Mutating a minibinder against an XRE family transcriptional regulator

Target sequence: MPAPPPSPALQHQFGTRIRELRVAMGMSQEAFADRCGFARTYMSRIETGGANPSINAIKVLADALGVSISALFEGM

Starting binder sequence: MSEEEAEEAAAQEEENAGMTKEERRRRARRSMDTNLAVVRQLKASGKASPEEIQRAIDAAKNVLRFMKAQGLIDPELARELLRRIREVQ

Here is the predicted structure of the unmutated complex.
Amino acid sequence: MPAPPPSPALQHQFGTRIRELRVAMGMSQEAFADRCGFARTYMSRIETGGANPSINAIKVLADALGVSISALFEGM
Amino acid sequence: MSEEEAEEAAAQEEENAGMTKEERRRRARRSMDTNLAVVRQLKASGKASPEEIQRAIDAAKNVLRFMKAQGLIDPELARELLRRIREVQ
Repeated sequence: MPAPPPSPALQHQFGTRIRELRVAMGMSQEAFADRCGFARTYMSRIETGGANPSINAIKVLADALGVSISALFEGM
Repeated sequence: MSEEEAEEAAAQEEENAGMTKEERRRRARRSMDTNLAVVRQLKASGKASPEEIQRAIDAAKNVLRFMKAQGLIDPELARELLRRIREVQ
């Protein structure tokens, strides 16, 4: 596990995972942000690794993707 | 409020600062519309388990809770959206 605070690599890896799952379900970033209740710019920051989402935001992301939280971190 | 949650709220408030109250309310309603559509699709499919349907309902509740915690919606809208969730249960 990376040391606190979370490293940029972890945020990038997580954002890449979110983007891959979103694209696989055929959703635009705008539509996905709407489902999560996120600002579009915040969603973009998440997917590019520029944001460090809270546990609550991560739960919202998992729900919107239809996967468990553990699935978001698979291979990490 | 955690530091991460405060950062999240600040980022969303920056974008919201350029929107009217009605534009923000429309976005929140659209967000709920998409979540409730998932619940309705699962029910209409005839193939979803009760657990699967409940998870979709809980997801809609989590989005509502998140929007409230982030200061994205006023209390009147929050009550309206909660009512909509209860109506699909």

The target is an XRE family transcriptional regulator from Pseudomonadota, or possibly one domain of it, and the binder is an 89-residue helical miniprotein. Binder helix 1 lies along target residues A39 to R45 and N52 to N56. Helix 2 meets target D34 and R35, while helix 3 covers target C36, F38, A57, V60 and D63. All structures and outcomes here are computed, and none has been tested by experiment.

Each candidate is made from the baseline, the best design so far, and compared with it.

1. What does E8D+A11E+T34L do to the starting design? Binder E8 hydrogen bonds to target Y42 and S54, A11 grazes target Y42 and R45, and T34 grazes target D34 and R35. Predicted affinity increases, and this candidate becomes the baseline. D8 keeps the hydrogen bonds, E11 rests against target Y42 and A51, and L34 against target D34 and R35. Fuller contact at two loosely fitted positions may explain the gain, though no mutation can be credited alone.

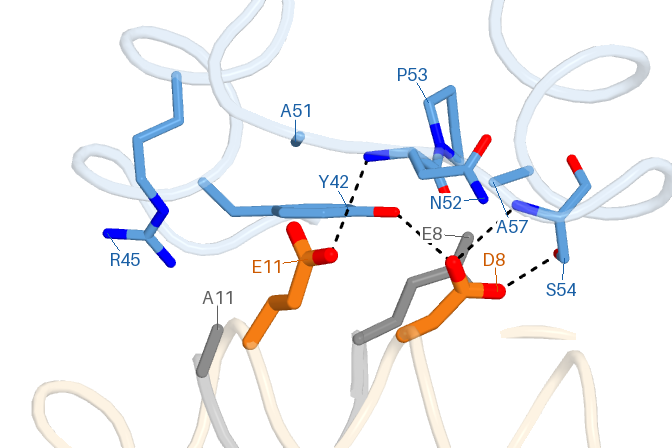
E8D and A11E near target Y42, R45, A51 and S54, with old side chains in gray, new ones in orange and target residues in blue. The close-ups each come from a single predicted structure, whose polar contacts are dashed; the text counts only contacts that most of the models share.

2. How does N62S fare? Binder N62 hydrogen bonds to target D63. The candidate ranks about the same, so the baseline stays. Serine keeps that bond and also touches target V60, which suggests that either small polar side chain can serve.

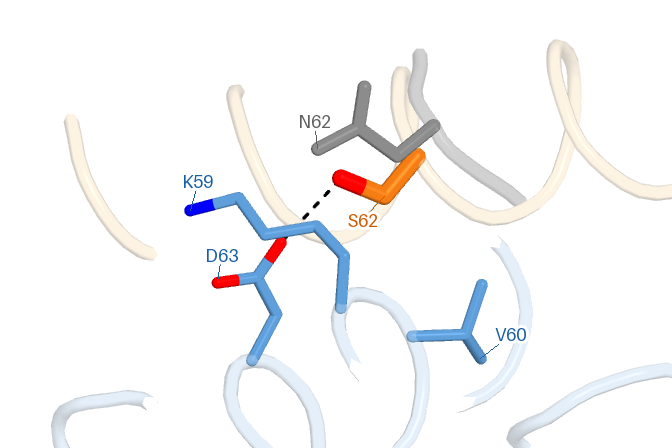
N62S beside target K59, V60 and D63.

3. What follows from E11V+E15K+V63L? Binder E11 contacts target Y42 and A51, E15 hydrogen bonds to target T41 and the backbone of R40 and T41, and V63 only brushes the area around target C36. Predicted binding is far weaker. The binder shifts, V11 and K15 have no lasting contact, and L63 remains marginal. A likely contributor is that lysine cannot accept hydrogen bonds from backbone NH groups as glutamate can, and brings positive charge toward target R40.

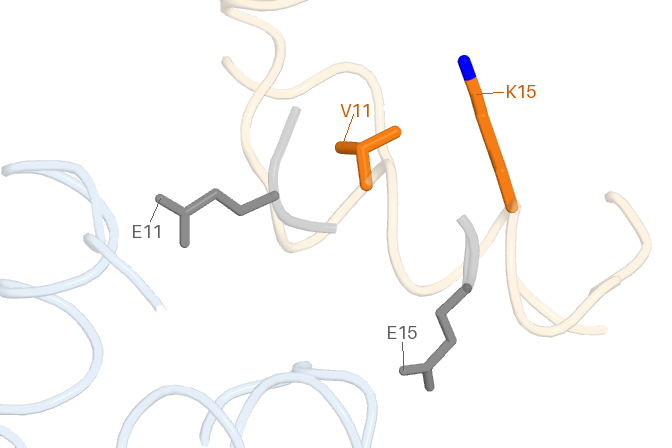
E15K and E11V, with the old binder superimposed on the new pose.

4. Where does D8E+Q12E+R30E rank? Binder D8 bonds to target Y42 and S54, Q12 bonds to the backbone of target A39, and R30 forms a salt bridge with target D34. It ranks far lower, and no reliable binding pose emerges. R30E would replace attraction with repulsion, and Q12E removes a hydrogen bond donor. Either could matter, but their effects cannot be separated here.

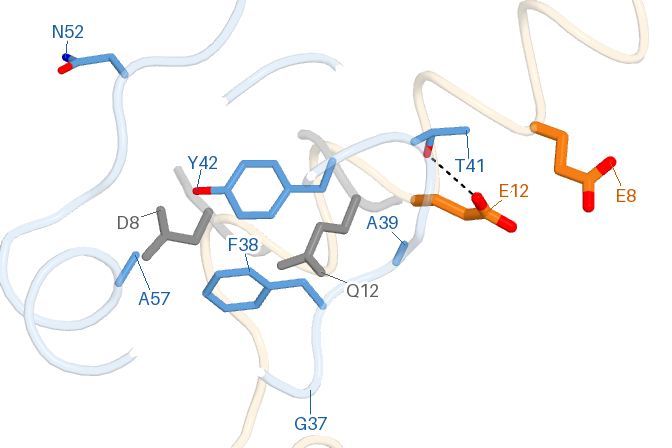
Q12E and D8E near target F38, A39, Y42 and N52.

5. What is the effect of N35Q? Binder N35 hydrogen bonds to both the backbone and the side chain of target R35. The mutation is expected to hurt. Q35 retains only the backbone bond, probably because the extra methylene puts its amide out of position to make both.

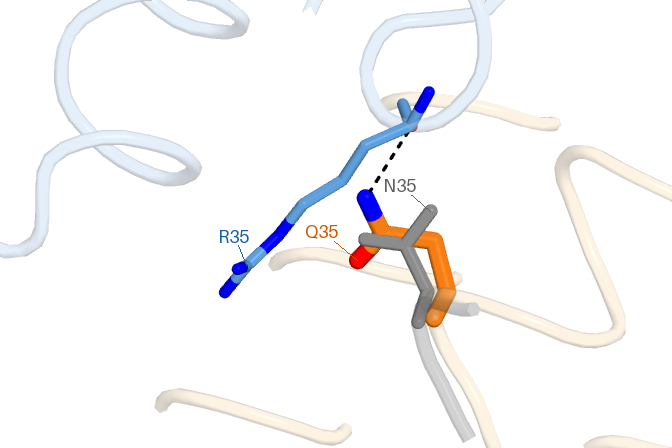
Binder N35Q beside target R35.

6. What happens with Q12T? Binder Q12 bonds to the backbone of target A39 and lies against A39 and Y42. Predicted affinity decreases. T12 makes no consistent contact, and binder D8 loses its packing against target Y42. Threonine seems too short to span the gap.

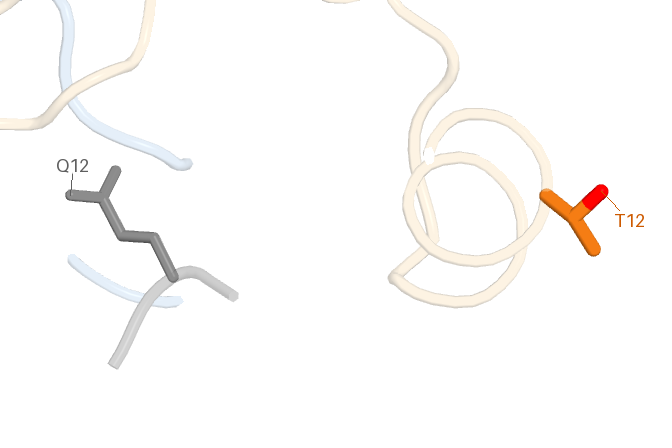
Q12T, with the old binder overlaid on the new pose.

7. How is E4T+E15M+R27F judged? Binder E4 touches target S54, E15 bonds to target R40 and T41, and R27 bonds to the backbone of target F38 while touching A39. The calculation strongly disfavors the candidate and cannot place it with confidence. Neither methionine nor phenylalanine can reproduce those hydrogen bonds, a plausible cause, although the share of each mutation is unknown.

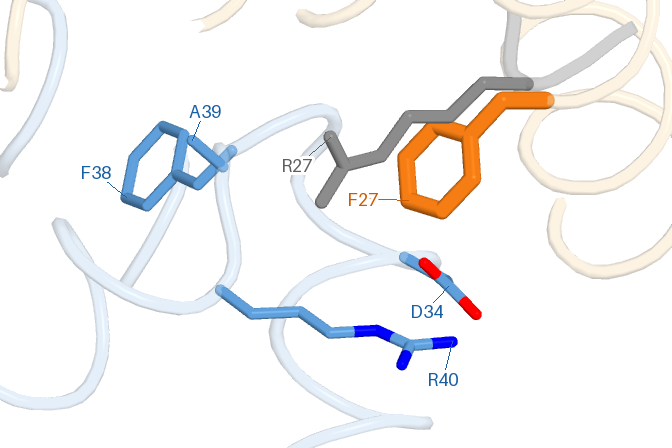
R27F near target D34, F38, A39 and R40, with the variant superimposed on the earlier design's pose.

8. What comes of S31G? Binder S31 hydrogen bonds to the backbone of target D34 and R35. Predicted binding is essentially unchanged, and serine stays in the baseline. Glycine only skims those residues, while binder L34 loses contact with target D34 and binder N35 loses a bond to target R35. The contacts do not explain why these losses cost so little.

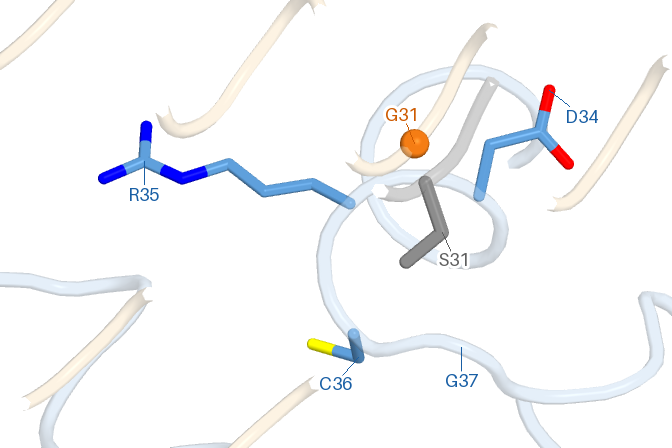
S31G beside target D34, R35, C36 and G37.

9. And what of S31Y? This replaces the same serine, with its bonds to the backbone of target D34 and R35. Predicted affinity decreases sharply, and the pose becomes uncertain. Since glycine is tolerated, the likely problem is the bulk of an aromatic ring so near the target backbone.

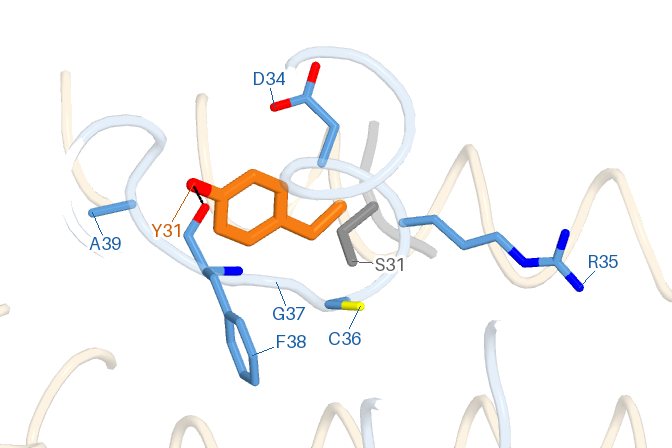
S31Y with target residues D34 through A39.

10. How does A6E+D8E+Q70L compare? Binder A6 and Q70 have no regular target partners, whereas D8 bonds to target Y42 and S54. The candidate ranks lower. E8 makes the same contacts as D8, and E6 and L70 gain none, so the contacts offer no explanation.

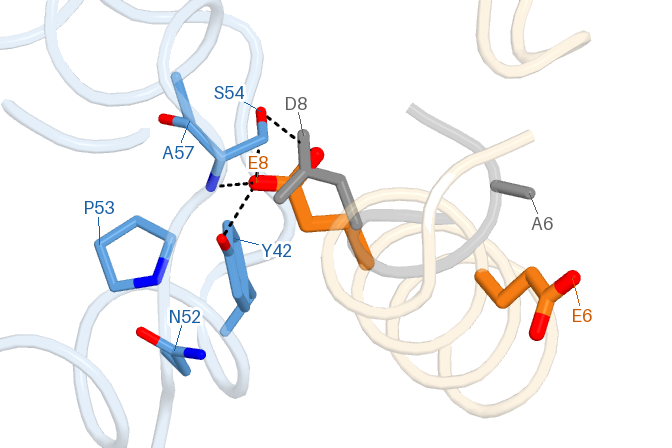
D8E and A6E, with target Y42, N52, P53 and S54.

11. What does R27H change? Binder R27 bonds to the backbone of target F38 and leans on A39. This mutation is expected to hurt greatly. H27 makes only glancing contact with target D34, G37 and F38, and binder N35 loses a bond to target R35. Arginine's reach, and perhaps its charge near target D34, appear to be needed.

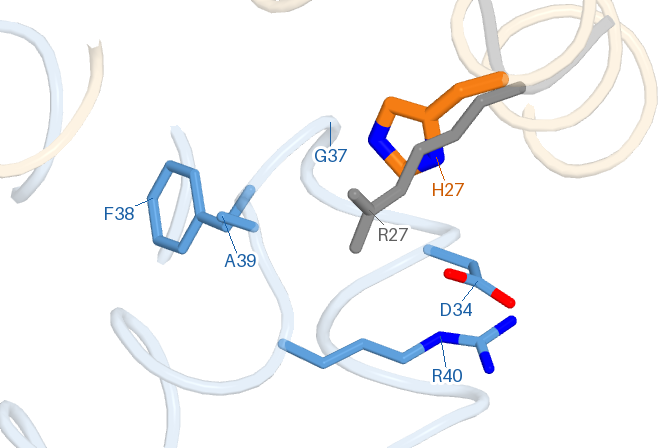
R27H near target D34, G37, F38, A39 and R40.

12. How does S31T turn out? The baseline still has S31 bonded to the backbone of target D34 and R35. The calculation favors this candidate, which becomes the new baseline. T31 keeps the bond to D34 and adds contact with target G37. Its methyl group probably fills a small space that serine and glycine leave open and that cannot hold tyrosine.

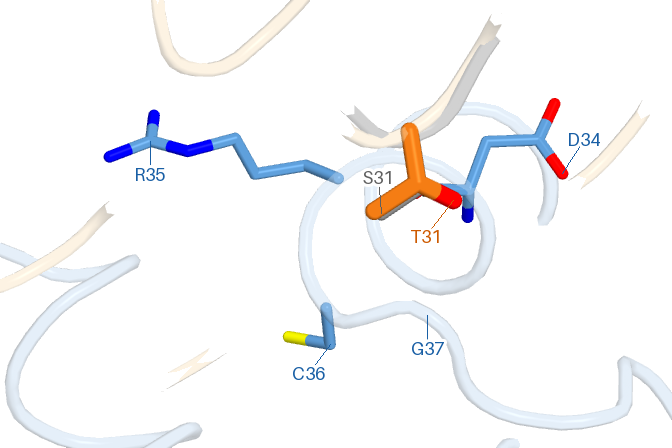
S31T beside target D34, R35, C36 and G37.

13. What results from Q12M+N62S+M67Y? Binder Q12 bonds to the backbone of target A39, N62 bonds to target D63, and M67 has no stable contact. Predicted binding is weaker. M12 lies against target F38, A39 and Y42, S62 keeps its bond and touches target K59 and V60, and Y67 bonds to the backbone of target G37. The added contacts may fail to repay the hydrogen bond lost at position 12, but this candidate alone cannot establish that.

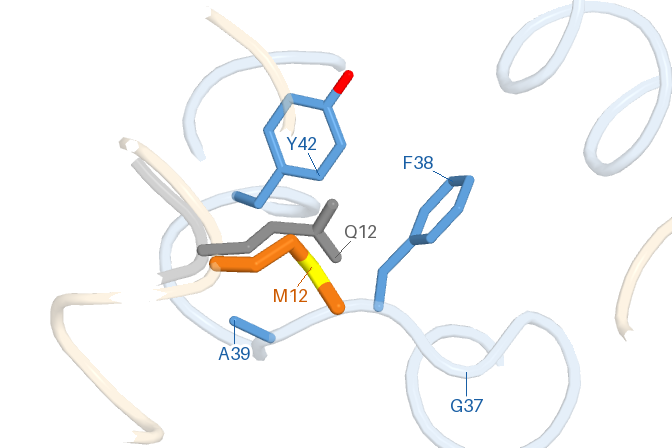
Q12M near target G37, F38, A39 and Y42.

14. What does M67Y do alone? Binder M67 does not engage the target consistently. The candidate ranks far lower. Y67 touches target G37, this time without a hydrogen bond, and binder E11 gains contact with target R45. These contacts do not account for the drop; one possibility is that the ring disturbs the binder's own packing.

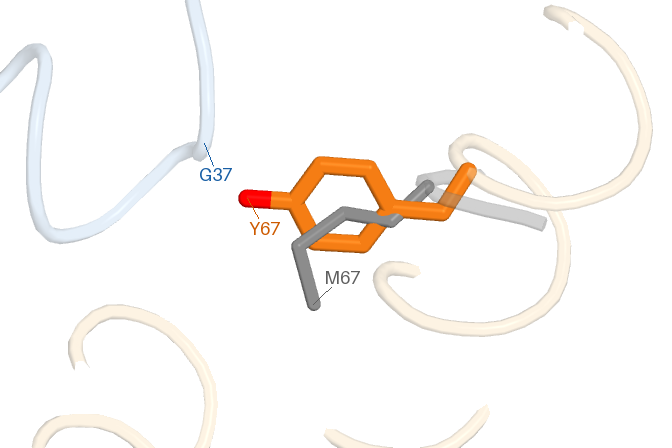
M67Y beside target G37.

15. Where does A69Q land? Binder A69 has no persistent target contact. Predicted affinity holds about level, and the mutation is not carried forward. Q69 hydrogen bonds to target N56, but such a bond may do little more than replace bonds to water.

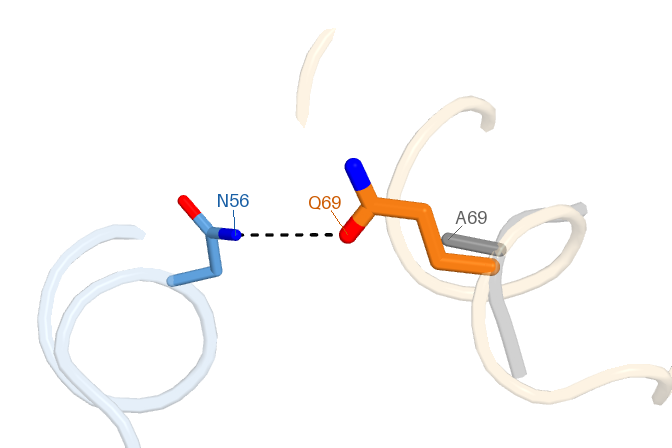
A69Q beside target N56.

16. What does Q12M do alone? Binder Q12 bonds to the backbone of target A39 and contacts A39 and Y42. Predicted binding is much weaker. M12 touches only Y42. Together with Q12T, this suggests that the position needs both glutamine's length and its amide. Q12M and M67Y each fare worse alone than when combined with N62S, so the predicted effects do not simply add.

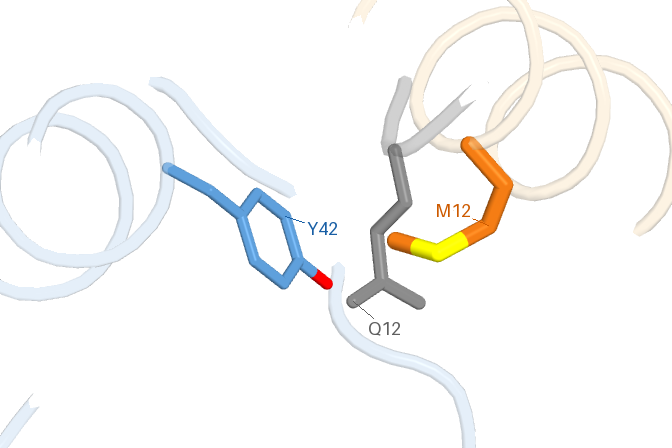
Q12M near target Y42, with the old binder overlaid on the new pose.

The best design is candidate 12, which carries E8D+A11E+S31T+T34L. It ranks far higher than the starting design, and its interface is predicted with confidence.

Final binder sequence: MSEEEAEDAAEQEEENAGMTKEERRRRARRTMDLNLAVVRQLKASGKASPEEIQRAIDAAKNVLRFMKAQGLIDPELARELLRRIREVQ

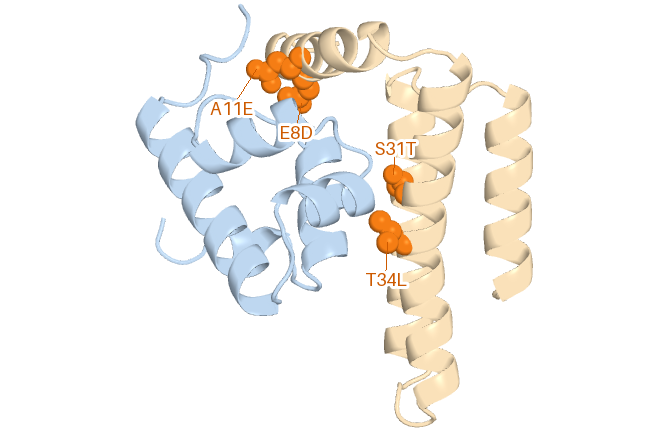
The whole final complex, with the target in pale blue, the binder in pale orange and side chains that differ from the start as orange spheres.

What does this target want from a binder? The predictions favor polar side chains that reach the target backbone between D34 and T41. On binder helix 1, these are a glutamine at 12 for target A39 and a glutamate at 15 for target R40 and T41. On helix 2, they are a long arginine at 27 for target F38 and D34, a compact threonine at 31 for target D34 and G37, and an asparagine at 35 for target R35.

Around them, the favored design sets binder D8 against target Y42 and S54, E11 against target Y42, R30 in a salt bridge with target D34, and L34 over target D34 and R35. The evidence for these four, and for E15, comes only from combined mutations. On helix 3, either asparagine or serine at 62 suits target D63, and binder F66, never varied, covers the nonpolar patch of target F38, A57 and V60.

The predictions disfavor tyrosine at binder position 31 or 67, a shorter or nonpolar residue at 12, histidine at 27, a longer amide at 35, and the combinations that reverse the charge at 15 or 30. They generally favor preserving the backbone hydrogen bonds and tightening the fit beside them over adding contacts elsewhere.